Designing an antibody against the PhiH1 repressor-like protein

An arginine on a loop, well apart in sequence from the rest of a mostly helical patch, marks this binding site on the PhiH1 repressor-like protein from Halobacteria.

Target sequence: MSTAEPIMDADDMRDADWAILEVLREGRANAPLIAEQAGYSAQYVRERLGRLKQDDIVEPLGHGMYAINPEEIPNREDGDA

Starting antibody Fv: VH: EVQLVESGGGLVQPGGSLRLSCAASGFTISDHSMSWVRQAPGKGLEWVATISDDGDFIYYLDSVKGRFTISRDSSKNTLYLQMNSLRAEDTAVYYCAPMGDHPKDYWGQGTLVTVSS VL: DIQMTQSPSSLSASVGDRVTITCKASQNIYSFVAWYQQKPGKAPKTLIYLASRLQTGVPSRFSGSGSGTDFTLTISSLQPEDFATYFCLQDYEAPLTFGQGTKVEIK

Nothing here is measured in a lab: every structure and every outcome is a computer prediction. HC and LC mark the antibody's heavy and light chains, each numbered sequentially, and residues without either label belong to the target. Each round changes the template, meaning the best design so far.

1. Problem: What happens with HC Gly100 to Ser? Solution: The design ranks lower, so glycine stays. Its backbone hydrogen bonds to the target's Ser41, whereas the serine version cannot be placed reliably on the target. The loop may need glycine's small size or flexibility.

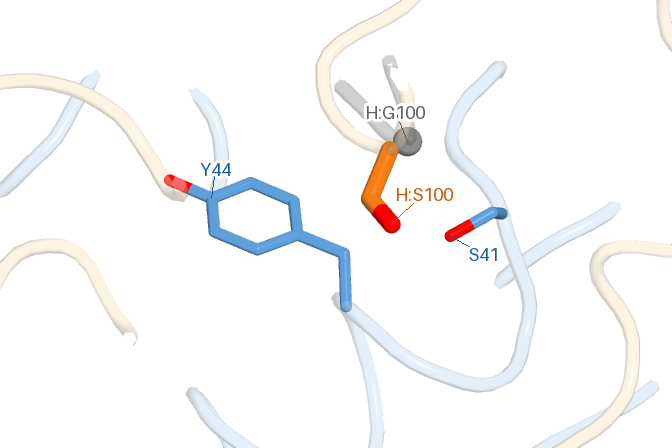
HC Gly100 to Ser near Ser41 and Tyr44, with the old side chain gray, the new one orange and target residues blue. Each close-up shows one of several predicted models, with close polar atoms joined by dashes; the text counts only contacts that most of the models share.

2. Problem: How does LC Phe32 to Met fare? Solution: It is predicted to be harmless, but brings no gain and is not kept. Methionine covers the same Pro32, Ala35, Glu36, Ser41 and Ala42, suggesting that a flexible nonpolar chain can replace the ring.

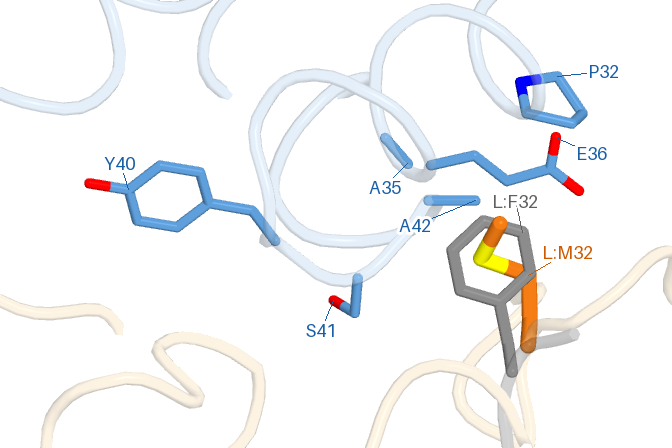
LC Phe32 to Met among Pro32, Ala35, Glu36, Ser41 and Ala42.

3. Problem: What about LC Tyr30 to Asp? Solution: This variant is predicted to bind worse. A ring resting against Pro32 gives way to a negative charge near Glu36, so lost packing and repulsion are both plausible causes.

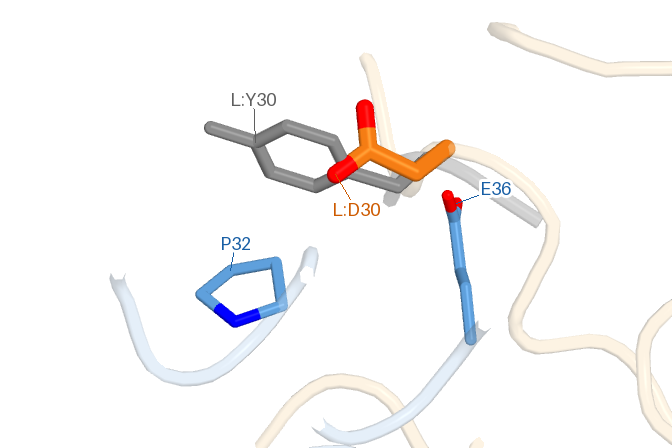
LC Tyr30 to Asp beside Pro32 and Glu36.

4. Problem: What does HC Met99 to Tyr do? Solution: The design ranks higher and becomes the template. Methionine has no lasting contact, while tyrosine packs against Glu47 and hydrogen bonds to it, probably because its hydroxyl suits the carboxylate. HC Ser33 and HC Ser52 also engage Glu47, as HC Tyr59 lets go of it.

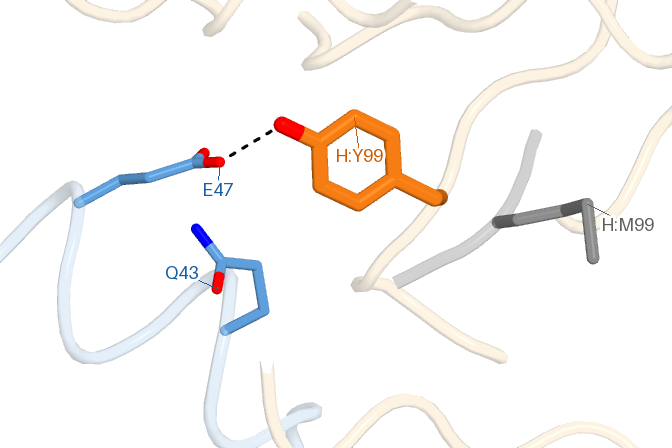
HC Met99 to Tyr with Gln43 and Glu47.

5. Problem: What comes of combining HC Asp31 to Glu, HC Asp56 to Asn, LC Leu50 to Ile and LC Ala94 to Ser? Solution: The set is predicted to be helpful, and all four carry forward. At HC position 31, a salt bridge to Arg14 becomes a backbone hydrogen bond. The others keep their respective contacts with Gln54 (faint), Gly39 and Gln43. These contacts do not explain the gain, and no single change can take credit.

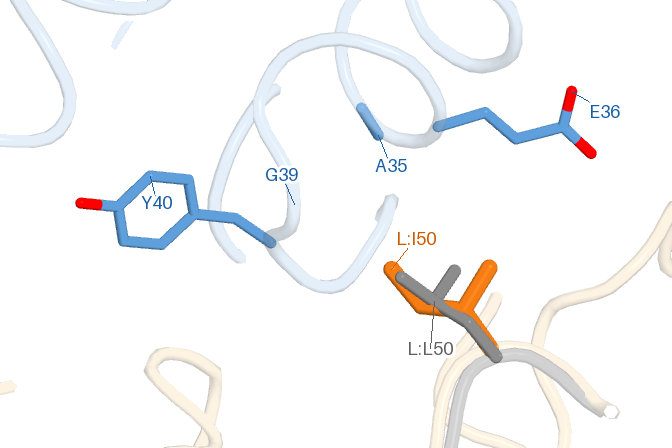
LC Leu50 to Ile near Ala35, Glu36, Gly39 and Tyr40.

6. Problem: How does LC Tyr49 to Leu, in the framework, turn out? Solution: It ranks far lower. Tyrosine only grazes Gly39, and leucine makes no lasting contact. So small a loss leaves the drop unexplained, though the ring might support nearby loops.

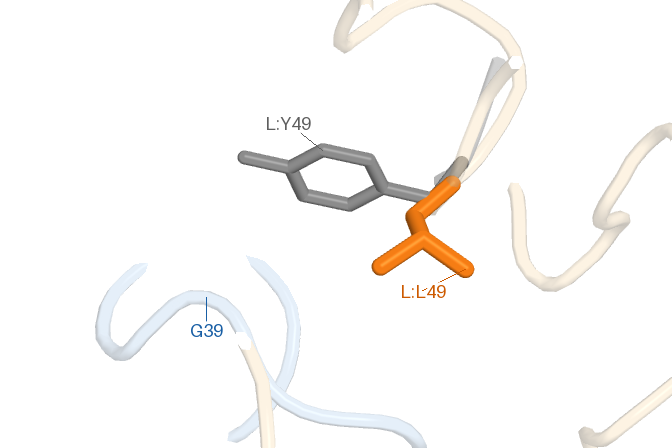
LC Tyr49 to Leu beside Gly39.

7. Problem: What follows from HC Asp53 to Tyr? Solution: By the model, the antibody is far less likely to bind. Aspartate forms salt bridges with Arg14 and Arg48 and a hydrogen bond with Tyr44, while the variant yields no dependable complex. A bulky, neutral ring presumably suits this positively charged spot poorly.

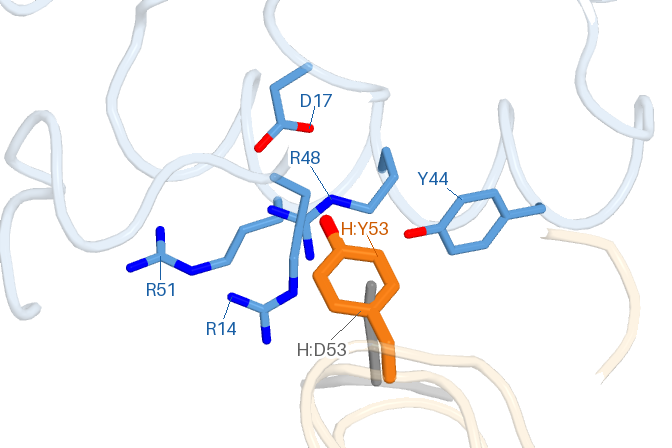
HC Asp53 to Tyr, laid onto the template's pose, with Arg14, Tyr44 and Arg48.

8. Problem: What about HC Glu31 to Asp with LC Tyr30 to Asp, LC Glu93 to Asp and LC Leu96 to Phe? Solution: Together they rank far lower. The Arg14 salt bridge returns, but LC Asp30 hardly reaches Pro32, and both LC Asp91 and LC Tyr92 lose backbone hydrogen bonds to Gln43. LC positions 93 and 96 keep their contacts. Round 3 suggests that LC Asp30 accounts for some of the drop.

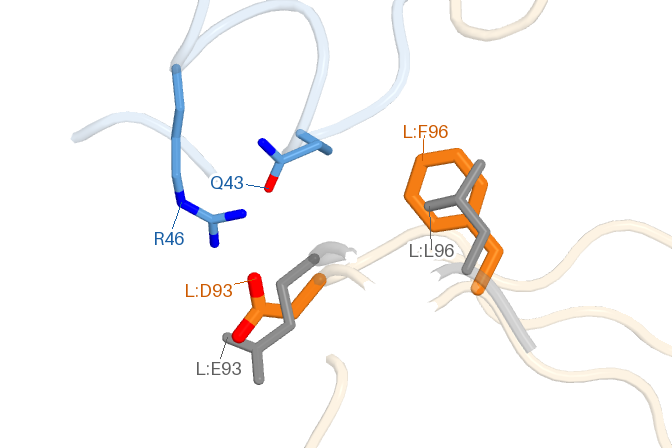
LC Glu93 to Asp and LC Leu96 to Phe near Gln43 and Arg46.

9. Problem: Where does HC Phe57 to Asn lead? Solution: The change is predicted to be harmful. Both side chains lie against Glu47, so the contacts give no clear reason, although the broader ring may cover it better.

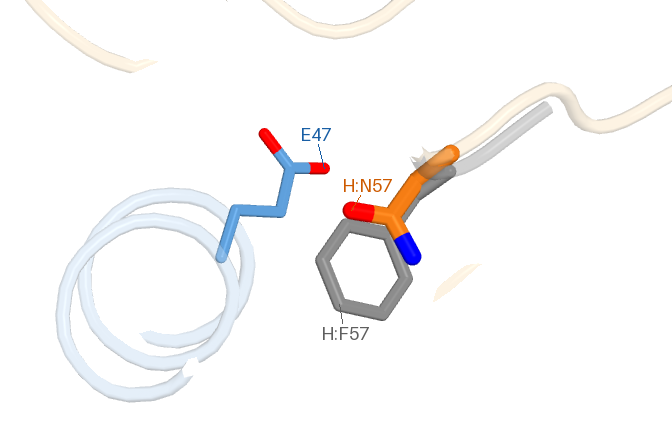
HC Phe57 to Asn beside Glu47.

10. Problem: What is the effect of LC Phe32 to Gln? Solution: The design ranks about level, and the template stands. Glutamine gives up Pro32, Ala35 and Glu36 but stays against Ser41 and Ala42. A new hydrogen bond to the Ala42 backbone may offset the lost packing.

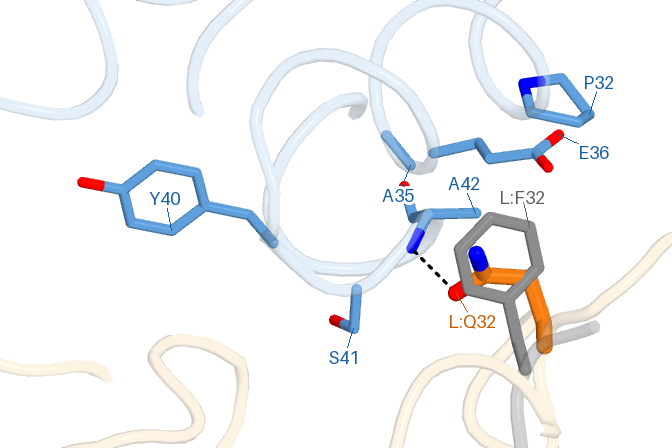
LC Phe32 to Gln among Pro32, Ala35, Glu36, Ser41 and Ala42.

11. Problem: How do HC Phe57 to Asn, LC Ile50 to Leu, LC Asp91 to Tyr and LC Ser94 to His fare together? Solution: The variant is predicted to bind far worse. LC positions 91 and 94 lose their backbone hydrogen bonds to Gln43, and LC Leu50 leaves Gly39. HC Asn57, already unfavorable alone, still meets Glu47, but HC Ser33 and HC Ser52 no longer do. Each change's share is unknown.

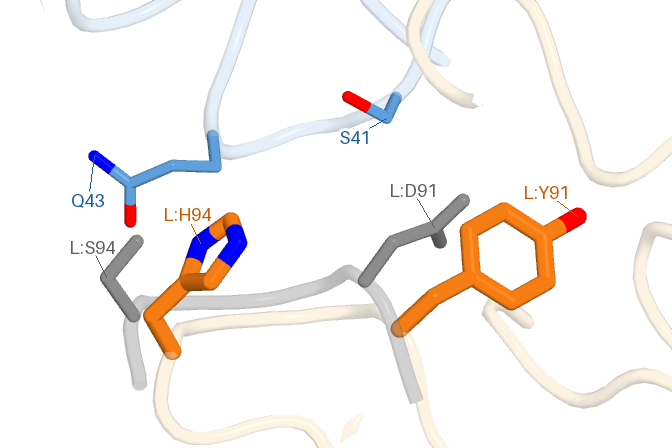
LC Asp91 to Tyr and LC Ser94 to His with Ser41 and Gln43.

12. Problem: What does LC Tyr92 to Leu do? Solution: It ranks far below the template. Tyrosine packs against Ala42 and Arg46 and hydrogen bonds to Arg46 and the Gln43 backbone. Leucine keeps only a bond from its own backbone to Arg46, and HC Tyr99 loses Glu47. The ring and hydroxyl may help seat both chains.

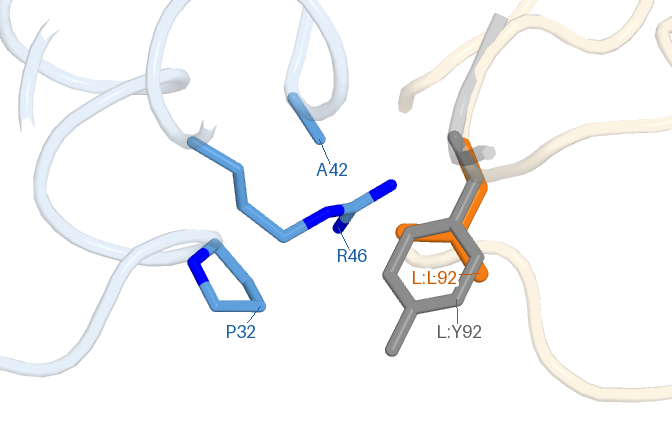
LC Tyr92 to Leu near Pro32, Ala42 and Arg46.

13. Problem: How about HC Tyr99 to His? Solution: Binding becomes less likely, by the model. The packing and hydrogen bond with Glu47 disappear, leaving histidine, like the original methionine, without a stable partner. Tyrosine's combination of reach and hydroxyl seems to matter.

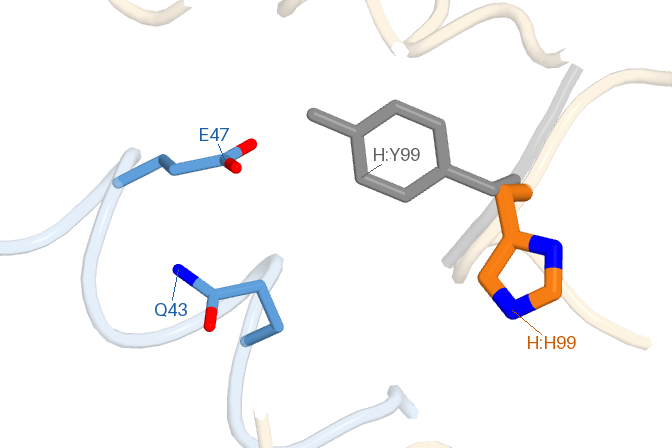
HC Tyr99 to His with Gln43 and Glu47.

14. Problem: What results from HC Tyr59 to Gly, LC Tyr30 to Gly, LC Phe32 to Tyr and LC Ser94 to Lys? Solution: The group is predicted to be very harmful. The old residues touch Gln43 and the patch around Pro32, but the new complex is too uncertain to read contacts from, so the cause remains open.

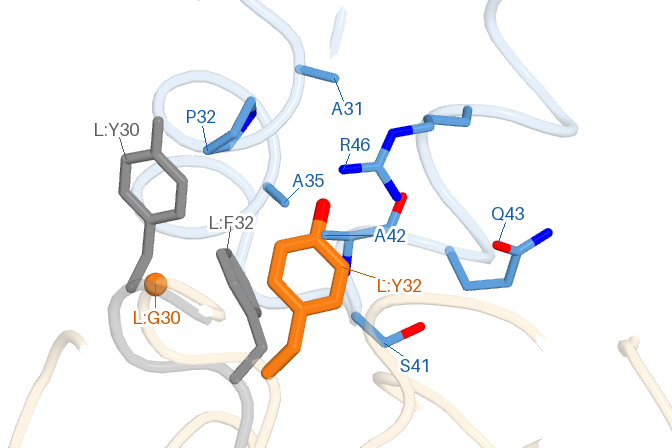
LC Phe32 to Tyr and LC Tyr30 to Gly, laid onto the template's pose, near Pro32, Ala35 and Ala42.

15. Problem: What happens with LC Phe32 to Trp? Solution: The design ranks far lower. Phenylalanine nestles among Pro32, Ala35, Glu36, Ser41 and Ala42, while the tryptophan variant finds no reliable placement. Since methionine and glutamine are tolerated, excess bulk is the likely trouble.

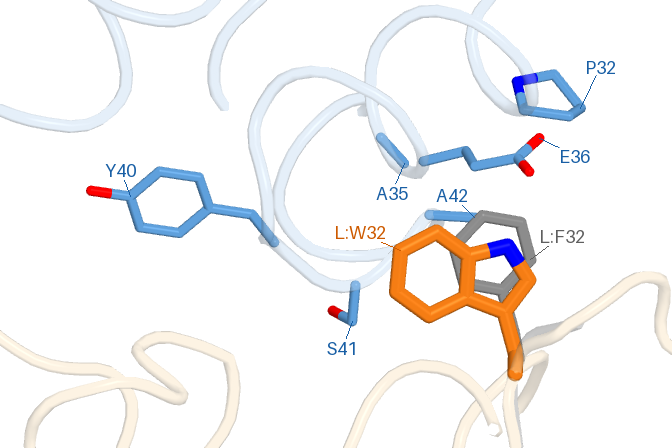
LC Phe32 to Trp among Pro32, Ala35, Glu36, Ser41 and Ala42.

16. Problem: How does HC Tyr59 to Asn turn out? Solution: It is predicted to bind better and becomes the template. Tyrosine by now only brushes Gln43, and asparagine has no lasting contact. Shedding an underused ring might help, but the contacts do not show why.

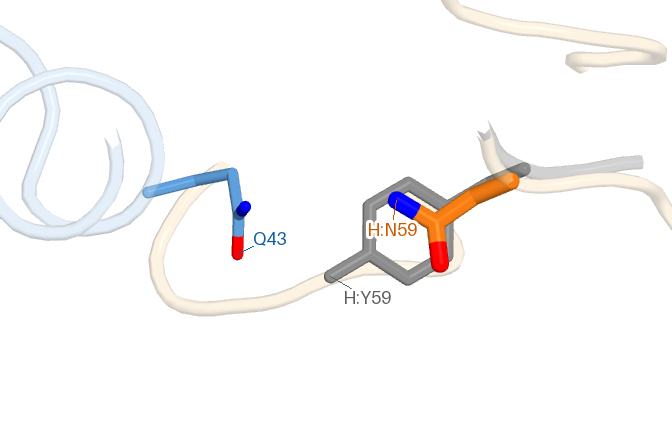
HC Tyr59 to Asn beside Gln43.

17. Problem: What comes of HC Glu31 to Asp, HC Tyr99 to Met, LC Ile50 to Leu and LC Ser94 to Ala? Solution: Restoring these starting residues ranks far lower. HC Asp31 regains its Arg14 salt bridge, LC Leu50 adds packing against Glu36, and LC Ala94 keeps the bond to Gln43. HC Met99, however, loses Glu47, which rounds 4 and 13 suggest is part of the cost.

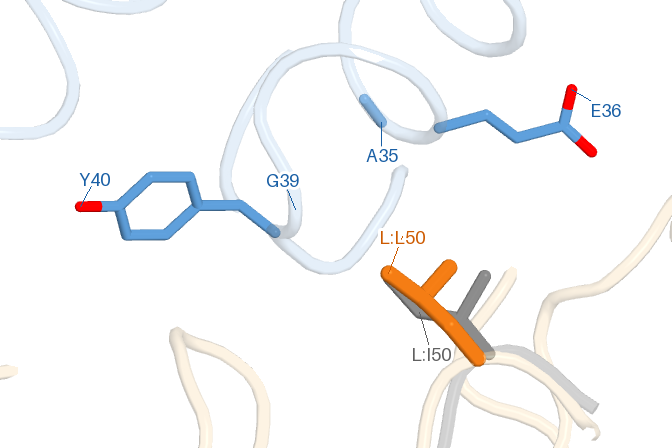
LC Ile50 to Leu near Ala35, Glu36, Gly39 and Tyr40.

The best design is the template from round 16, which ranks far above the start. It carries HC Asp31 to Glu, HC Asp56 to Asn, HC Tyr59 to Asn, HC Met99 to Tyr, LC Leu50 to Ile and LC Ala94 to Ser.

Final sequence: VH: EVQLVESGGGLVQPGGSLRLSCAASGFTISEHSMSWVRQAPGKGLEWVATISDDGNFINYLDSVKGRFTISRDSSKNTLYLQMNSLRAEDTAVYYCAPYGDHPKDYWGQGTLVTVSS VL: DIQMTQSPSSLSASVGDRVTITCKASQNIYSFVAWYQQKPGKAPKTLIYIASRLQTGVPSRFSGSGSGTDFTLTISSLQPEDFATYFCLQDYESPLTFGQGTKVEIK

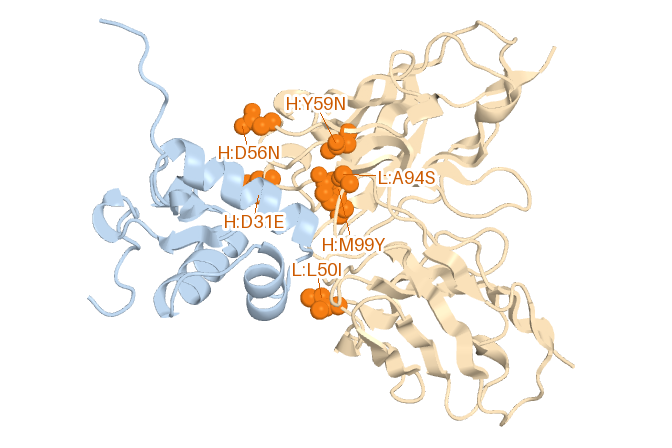
The final complex, with the target pale blue, the antibody pale orange and side chains that differ from the start as orange spheres.

So what does this target want? On the heavy chain, the predictions favor a small acid, HC Asp53, between Arg14 and Arg48, and two aromatics, HC Tyr99 and HC Phe57, against Glu47, with the tyrosine supplying a hydrogen bond. They also prefer tiny HC Gly100 beside Ser41, and asparagine over tyrosine at HC position 59.

On the light chain, they favor three tyrosines: LC Tyr92 against Ala42 and Arg46, LC Tyr30 against Pro32, and LC Tyr49 despite its faint contact. LC position 32 accepts phenylalanine, methionine or glutamine. The predictions argue against tryptophan there, an acid at LC position 30 near Glu36, and changes that disturb the light chain's backbone hydrogen bonds to Gln43.